Engineer: The target is a SiaC family regulatory phosphoprotein domain-containing protein, possibly just one domain of it: MNSLKIESTAVTPEINFDIDNNTLSFLKVSKPENAIDFYRPLFDFIDKFEQNKVKPKQVDHITIEFKFDYFNTSSAKIIHQLLTRFKKISEIGIKIDINWYYFDDDEDMLEDGQMISEAQGMHFNYVELK

The starting design is an 80-residue minibinder: EEEEEEEEEEEEGGGYRYSYKFVIYLAKREIKVLVFESNGKESVDVIMEKLKEFFSPKDFEKYRPKMERLVRIFLKEARQ

The predicted pose of the binder on its target:
């Protein structure tokens, strides 16, 4: 299967799912007019990734990089849904590393990471940016 | 006060469910936006109607008293 790449717009993030490194990354701004519709291709890709790589035991780790500059409340719901999906995948033995990036002057982004981590019961590595 | 909400109604948006803490996180987040956009001048009732659109009817009804309390707190802070 091929990697997923979605280019950013002024209101939607860049999304990369690199299947050679098993790394999913989100960059820039997420405030899509319809978050469910925008993120649907990613969830479809994750379904295929689970069938083609996870179930056949071709993957032992996944890295998720949250490098948002900003996301709206609808996107926070999607992030929660995404992590619920990965938590279920991890229960079959896949290691998941979650890196949450925040600028040192963005207390809200740090708080967002902490609240989502607590809600999911998943450990985040917090990466401070200057 | 952890409230476990995983025994039944969780077909919200593809079968996902939200814990109490996450619902309150979403509510706080959106209330801050709504209060900021109105410069603290919007009514509790209007903010509550806008919040209702972000949650399932079940979550909104279950947590309405807490959400309303938060709206009043943020409006009070914005008006001072």
């Amino acid at each position: 299967m091929n990697s997923l790449k979605i280019e950013s717009t002024a209101v939607t993030p860049e999304i990369n799912f690199d299947i050679d490194n098993n790394t999913l990354s989100f960059l820039k701004v997420s405030k899509p007019e319809n978050a469910i519709d925008f993120y649907r291709p990613l969830f479809d890709f994750i379904d295929k990734f689970e069938q083609n790589k996870v179930k056949p035991k071709q993957v032992d780790h996944i890295t998720i990089e949250f490098k948002f500059d900003y996301f709206n409340t609808s996107s926070a719901k999607i992030i929660h849904q995404l992590l619920t999906r990965f938590k279920k995948i991890s229960e079959i033995g896949i290691k998941i590393d979650i890196n949450w990036y925040y600028f040192d002057d963005d207390e809200d982004m740090l708080e967002d990471g902490q609240m989502i981590s607590e809600a999911q019961g998943m450990h985040f590595n917090y990466v401070e940016l200057k | 006060e952890e409230e476990e909400e995983e025994e039944e109604e969780e077909e919200e948006g593809g079968g996902y469910r939200y814990s109490y803490k996450f619902v309150i996180y979403l509510a706080k987040r959106e209330i801050k936006v709504l209060v900021f956009e109105s410069n603290g001048k919007e009514s509790v009732d209007v903010i509550m109607e806008k919040l209702k659109e972000f949650f399932s009817p079940k979550d909104f009804e279950k947590y309405r008293p807490k959400m309303e309390r938060l709206v009043r707190i943020f409006l009070k802070e914005a008006r001072q």

Where do they meet?

Analyst: At a mostly helical target surface, spanning Phe71 to Thr84 and Asp108 to Gln120. The binder presents its first helix, along with Tyr16 and Tyr18 from a loop and Phe54 from its second helix. All structures and outcomes here are computed predictions, not measurements.

Engineer: On the binder's first helix, Tyr25 hydrogen-bonds to target Asp112 and rests against it and Met115. Is Tyr25 to Phe likely to make the binder stickier?

Analyst: No, it is predicted to be less sticky. Phe25 keeps both neighbors and adds target Ile116, but its hydrogen bond disappears, as does one from binder Arg29 to target Thr73. Those losses may outweigh the added packing.

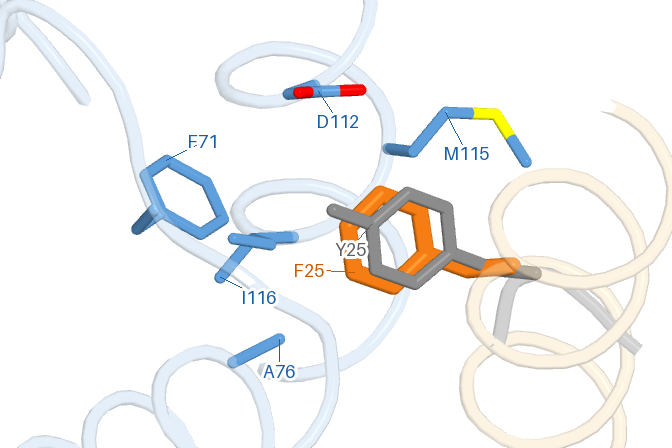
Tyr25 to Phe, with the old side chain gray, the new one orange, and target residues including Asp112, Met115 and Ile116 blue. Dashes in these pictures mark polar contacts in a single prediction; a bond that most other predictions lack is treated as absent in the text.

Engineer: Binder Arg29 hydrogen-bonds to the target's Phe71 backbone and Thr73, touches Asn72 and forms a salt bridge with Asp112. Binder Glu30 also bonds to Thr73, while loop residue Ser19 grazes target Ala119. Do Ser19 to Ala, Arg29 to Ser and Glu30 to Leu make the binder stickier?

Analyst: No, far less sticky in the prediction, with no reliable placement on the target. Removing that polar network is a plausible cause, though the swaps cannot be separated.

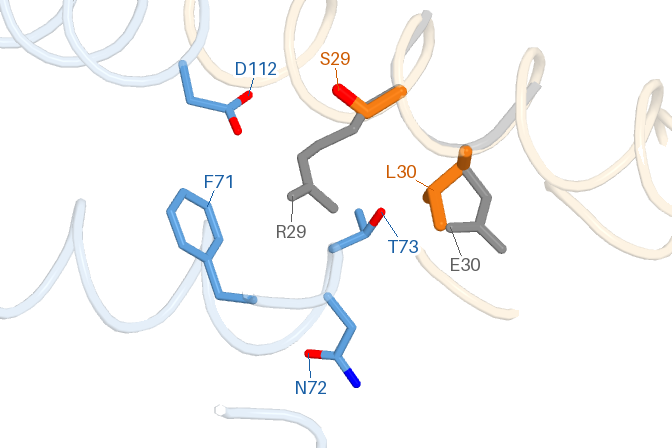
Arg29 to Ser and Glu30 to Leu, overlaid on the earlier pose beside target Phe71, Thr73 and Asp112.

Engineer: Binder Phe54 leans on target Thr73 and hydrogen-bonds through its backbone to Lys77. Does Phe54 to Tyr reduce binding when combined with Tyr25 to Ile and Arg29 to Tyr?

Analyst: Yes, predicted binding falls sharply, and the pose is uncertain. Both binder side chains that made polar contacts with target Asp112 are replaced, which may leave its charge unsatisfied.

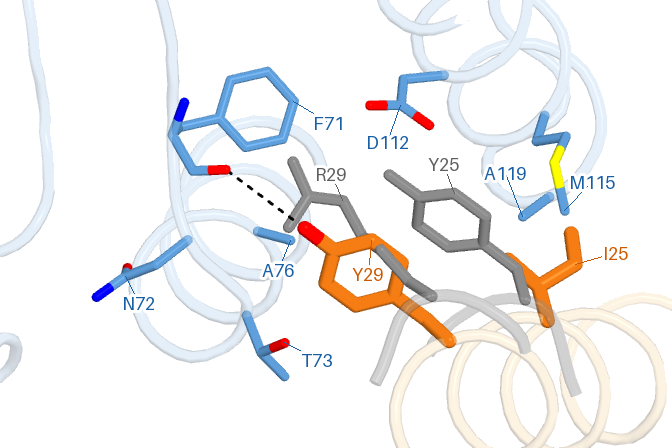
Arg29 to Tyr and Tyr25 to Ile near target Phe71, Asp112 and Met115.

Engineer: Another mutant changes those same partners of Asp112, Tyr25 to Phe and Arg29 to Trp, and adds Gly13 to Leu at a loop position with no steady contact. Does the modelled complex tighten or loosen?

Analyst: It loosens greatly, and no dependable arrangement emerges. Bulky, neutral tryptophan cannot replace a salt bridge, although the other swaps may contribute.

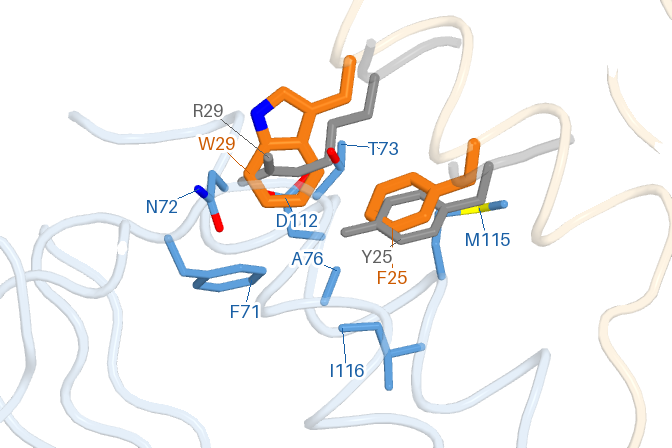
Arg29 to Trp and Tyr25 to Phe near target Phe71, Asp112 and Ile116.

Engineer: Phe22, on the binder's first helix, lies against target His80 and Ala119. Is Phe22 to Met deleterious?

Analyst: Yes, it is predicted to be. Met22 touches the same residues, so the contacts alone don't explain the decline.

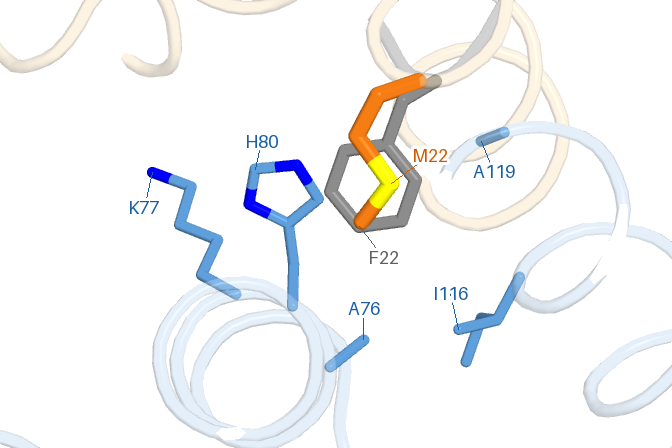
Phe22 to Met beside target His80 and Ala119.

Engineer: If Arg29 to Val, at the position linking target Phe71, Thr73 and Asp112, were the only difference from the running best, would binding remain the same?

Analyst: No, computed binding drops steeply, and the binder has no clear pose. This isolates position 29. Valine is probably too short and nonpolar to serve either the backbone or the carboxylate there.

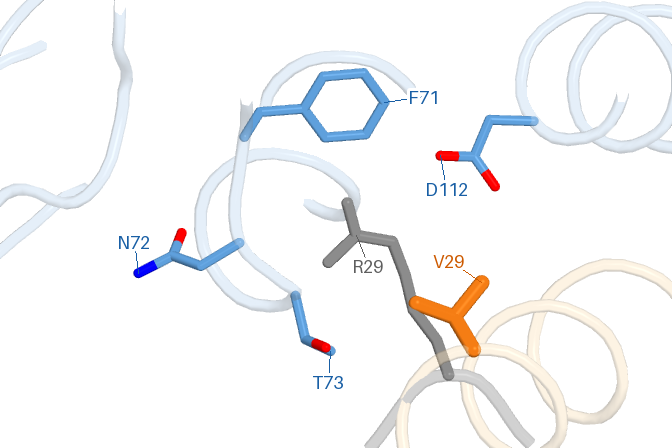
Arg29 to Val with target Phe71, Thr73 and Asp112.

Engineer: Binder Tyr16 touches target Gln81 and Thr84, Phe22 meets His80 and Ala119, and Glu30 bonds to Thr73. Are Tyr16 to Ser, Phe22 to Val and Glu30 to Tyr likely to make the binder stickier?

Analyst: No, it is expected to be less sticky, and its new contacts are uncertain. Shrinking two aromatic side chains may cost packing, but no single swap can be blamed.

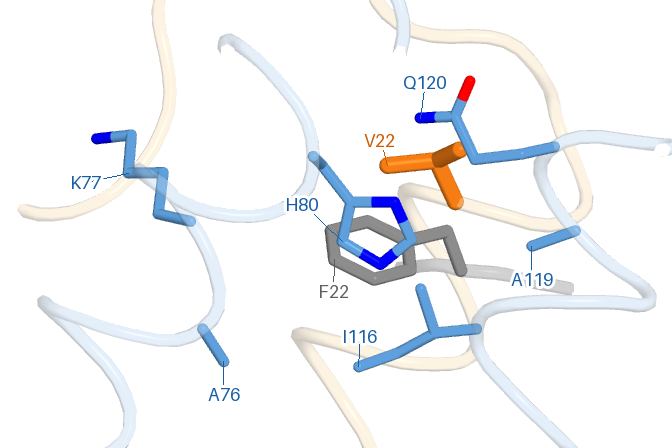
Phe22 to Val near target His80, Ile116 and Ala119.

Engineer: Binder Arg29 still bonds to target Phe71, Thr73 and Asp112. Does Arg29 to Lys make the binder stickier?

Analyst: Yes, it is predicted to be far stickier, and this mutant becomes the running best. Lys29 keeps the Phe71 backbone bond and the Asp112 salt bridge. It gives up the hydrogen bond to Thr73 but nestles against Thr73 and Ala76, as well as Phe71 and Asn72. Its compact amine may fit this spot better than arginine's broad guanidinium while supplying the same charge.

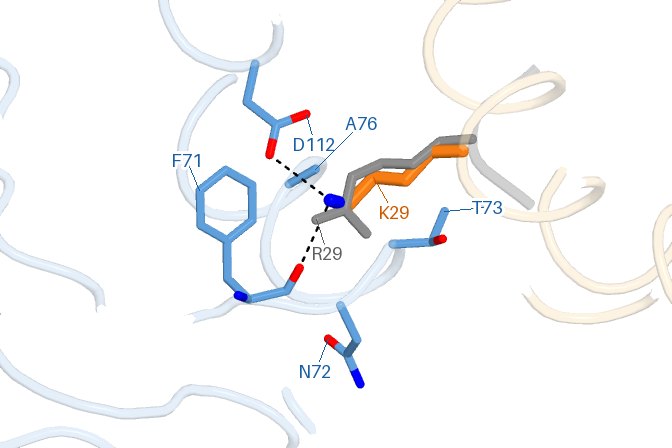
Arg29 to Lys among target Phe71, Thr73, Ala76 and Asp112.

Engineer: With Lys29 carried forward, binder Phe22 touches target His80, Ile116 and Ala119, while Arg17 and Ser19 in the binder's loop have no lasting contacts. Do Arg17 to Ser, Ser19 to Leu and Phe22 to Gln reduce binding?

Analyst: Yes, severely in the model, leaving no trustworthy pose. Polar glutamine may suit that largely nonpolar patch poorly, though the loop swaps could matter too.

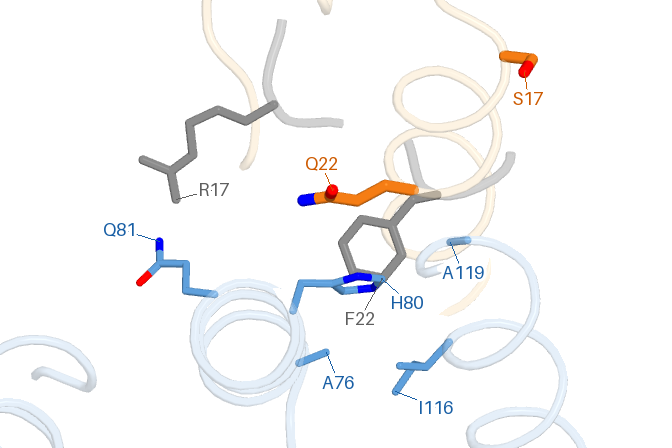
Phe22 to Gln and Arg17 to Ser with target His80, Ile116 and Ala119.

Engineer: Binder Lys29 links target Phe71 and Asp112, Glu30 bonds to Thr73, and Phe54 meets Thr73 and Lys77. In the model, do Lys29 to Arg, Glu30 to Ser and Phe54 to Gln tighten or loosen the complex?

Analyst: They loosen it. Arg29 resumes its earlier polar bonds, but Ser30 and Gln54 make no steady contact, and binder Leu26 leaves Thr73. Binder Lys21, Phe22 and Tyr25 gain packing on target Ala119, Lys77 and Ile116, respectively, apparently too little to offset the combined changes around Thr73.

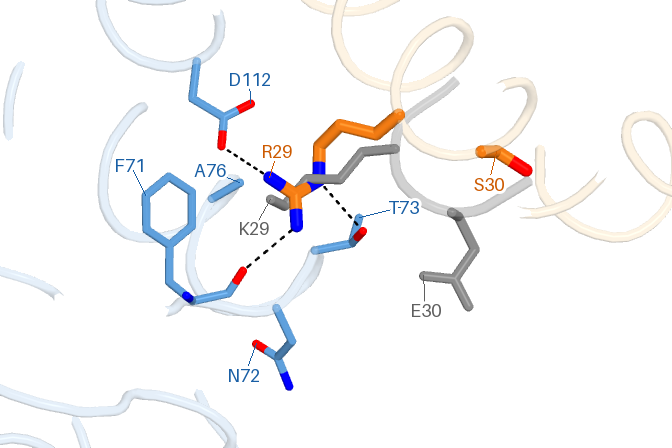
Lys29 to Arg and Glu30 to Ser near target Phe71, Thr73 and Asp112.

Engineer: Binder Glu30 both touches and hydrogen-bonds to target Thr73. Is Glu30 to Ala alone deleterious?

Analyst: Yes, predicted binding weakens. Ala30 still touches Thr73, with a hydrogen bond through backbone, so the longer, polar glutamate side chain presumably adds something a methyl cannot.

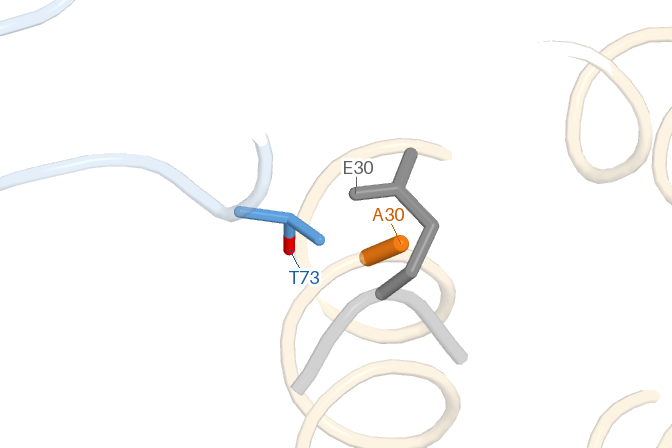
Glu30 to Ala beside target Thr73.

Engineer: Leu26, on the binder's first helix, sits against target Thr73 and Lys77. With Leu26 to Lys as the only difference, would binding remain the same?

Analyst: No, it is expected to fall a long way, and no convincing complex appears. The swap probably sacrifices nonpolar packing while putting a positive charge next to Lys77.

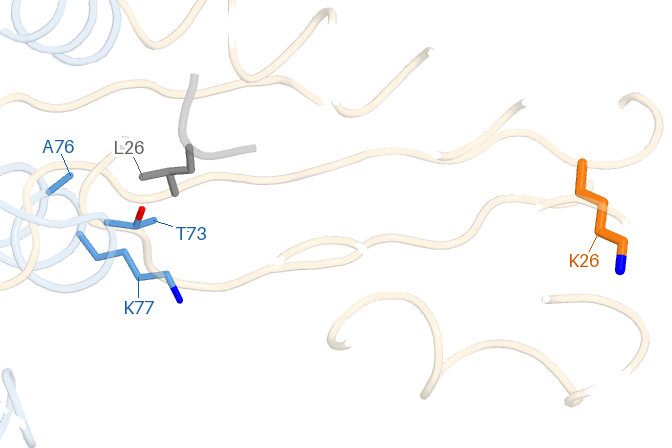
Leu26 to Lys, overlaid on the earlier pose with target Thr73, Ala76 and Lys77.

Engineer: Is Lys29 to Ile, replacing the binder's link to the target's Phe71 backbone and Asp112, likely to make it stickier?

Analyst: No, the prediction is far less sticky, without a settled pose. Isoleucine offers hydrocarbon but no amine, suggesting, as valine does, that packing alone is insufficient here.

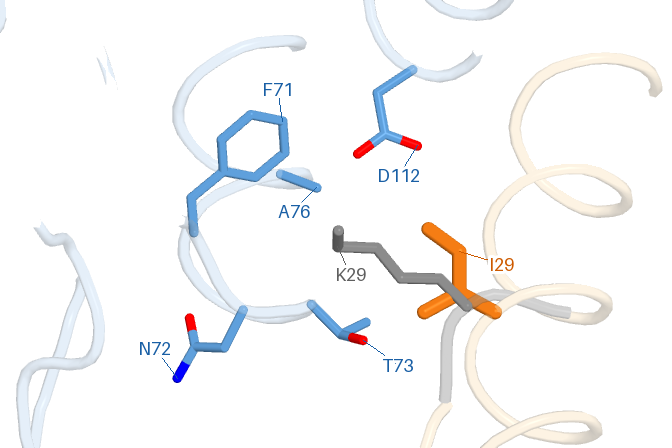
Lys29 to Ile near target Phe71, Ala76 and Asp112.

Engineer: Binder Phe22 covers target His80, Ile116 and Ala119, Tyr25 meets Asp112 and Met115, and Leu26 meets Thr73 and Lys77. Do Phe22 to Met, Tyr25 to His and Leu26 to Phe make the binder stickier?

Analyst: No, it is computed to be much less sticky, and its placement is unresolved. Histidine may pack less well, or Phe26 may crowd the target, but their effects are entangled.

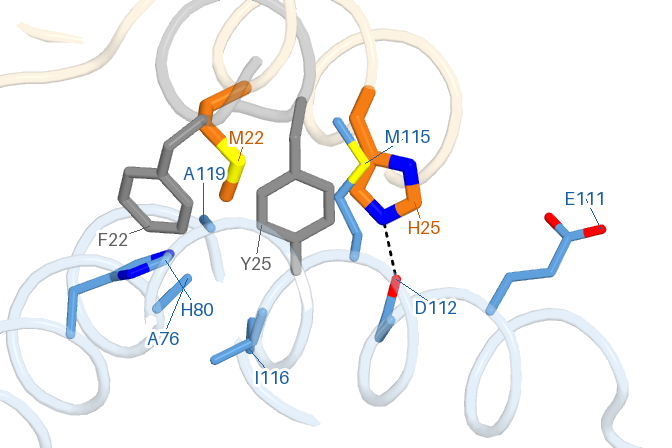
Phe22 to Met and Tyr25 to His with target His80, Asp112, Met115 and Ala119.

Engineer: Does Phe54 to Leu, where the binder's second helix meets target Thr73 and Lys77, reduce binding?

Analyst: Yes, the predicted loss is large, with no reliable pose. The ring may support packing at Thr73 or the binder's own shape. Yet the mutant containing Gln54 keeps a pose, so a ring is not always needed for docking, and the cause remains unclear.

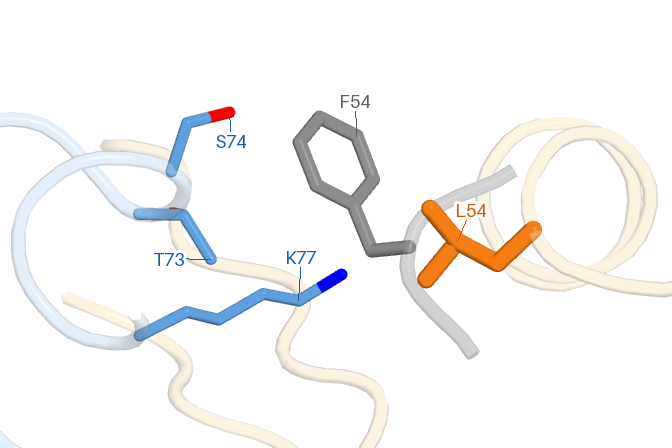
Phe54 to Leu, overlaid on the earlier pose beside target Thr73, Ser74 and Lys77.

Engineer: Binder Lys29 reaches both target Phe71 and Asp112. Does Lys29 to Asn tighten or loosen the modelled complex?

Analyst: It loosens it greatly, and the contacts cannot be assigned. Asparagine can donate hydrogen bonds, but it is short and neutral, so reach and charge probably matter beyond polarity.

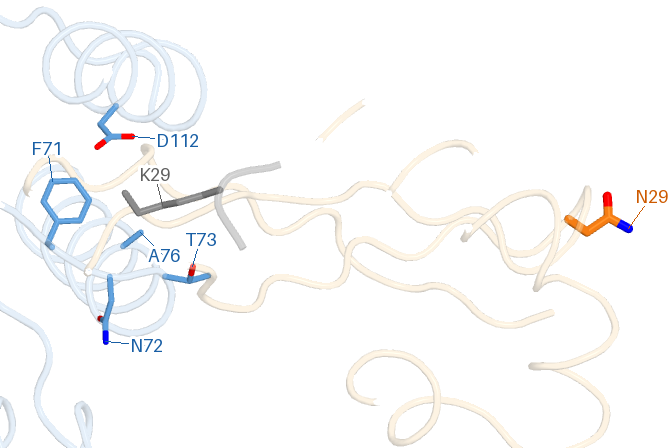
Lys29 to Asn, overlaid on the earlier pose near target Phe71, Asn72 and Asp112.

Engineer: Binder Phe22 rests on target His80, Ile116 and Ala119, Tyr25 bonds to Asp112 and touches Met115, and Val33, further along that helix, just brushes Tyr70. Are Phe22 to Met, Tyr25 to Phe and Val33 to Ala deleterious together?

Analyst: No, they are predicted to be advantageous, and all three enter the running best. Met22 touches target His80, Ala119 and Gln120. Phe25 loses the hydrogen bond but contacts Phe71, Ala76, Asp112, Met115 and Ile116, while Ala33 has no steady partner. Binder Tyr16, Lys21 and Leu26 gain packing on target His80, Ala119 and Ala76, respectively.

Broader packing may explain the gain. However, Met22 and Phe25 each fare worse alone in the starting design, so any benefit from them seems to depend on each other, on Lys29 or on Ala33.

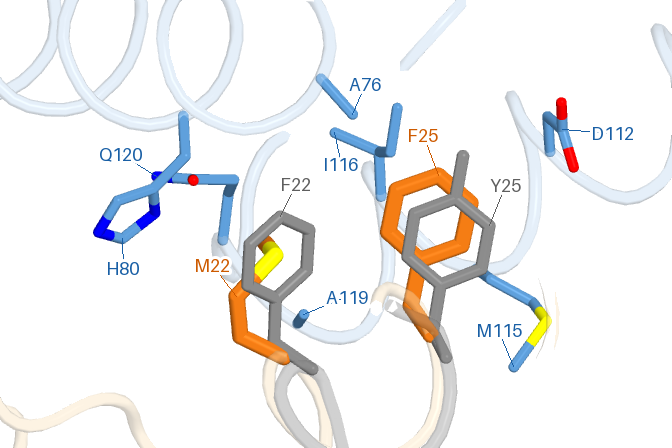
Tyr25 to Phe and Phe22 to Met among target Ala76, His80, Asp112, Ile116 and Gln120.

Engineer: Which design is best overall?

Analyst: The one combining Phe22 to Met, Tyr25 to Phe, Arg29 to Lys and Val33 to Ala. It is predicted to bind far better than the start, with a confidently modelled interface: EEEEEEEEEEEEGGGYRYSYKMVIFLAKKEIKALVFESNGKESVDVIMEKLKEFFSPKDFEKYRPKMERLVRIFLKEARQ

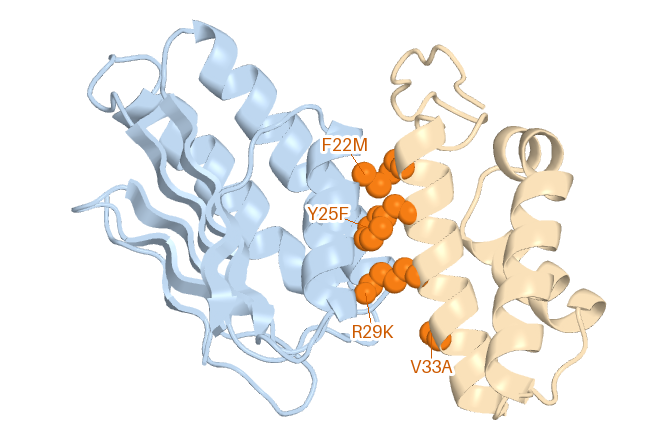
The whole final complex, with the target pale blue, the binder pale orange and side chains that differ from the start as orange spheres.

Engineer: What does this target want from a binder?

Analyst: Most clearly, the predictions favor lysine at binder position 29, joining the target's Phe71 backbone to Asp112. Arginine makes those links too but fares much worse. Beside it, they favor a nonpolar helix face: Met22 by target His80 and Ala119, Phe25 by Ala76, Met115 and Ile116, and Leu26 by Thr73 and Lys77. Met22 and Phe25 are supported only together, alongside Lys29 and Ala33.

They also favor keeping binder Glu30 and Phe54 against target Thr73. In the final model, binder Tyr16 and Tyr18 rest on target His80, and binder lysines pair with target acids: Lys21 with Glu118, Lys28 with Glu111, and Lys32 with Asp108 and Glu111. No mutant tests those tyrosines or lysines individually.

The predictions argue against short or uncharged side chains at position 29, lysine at 26, alanine at 30 and leucine at 54.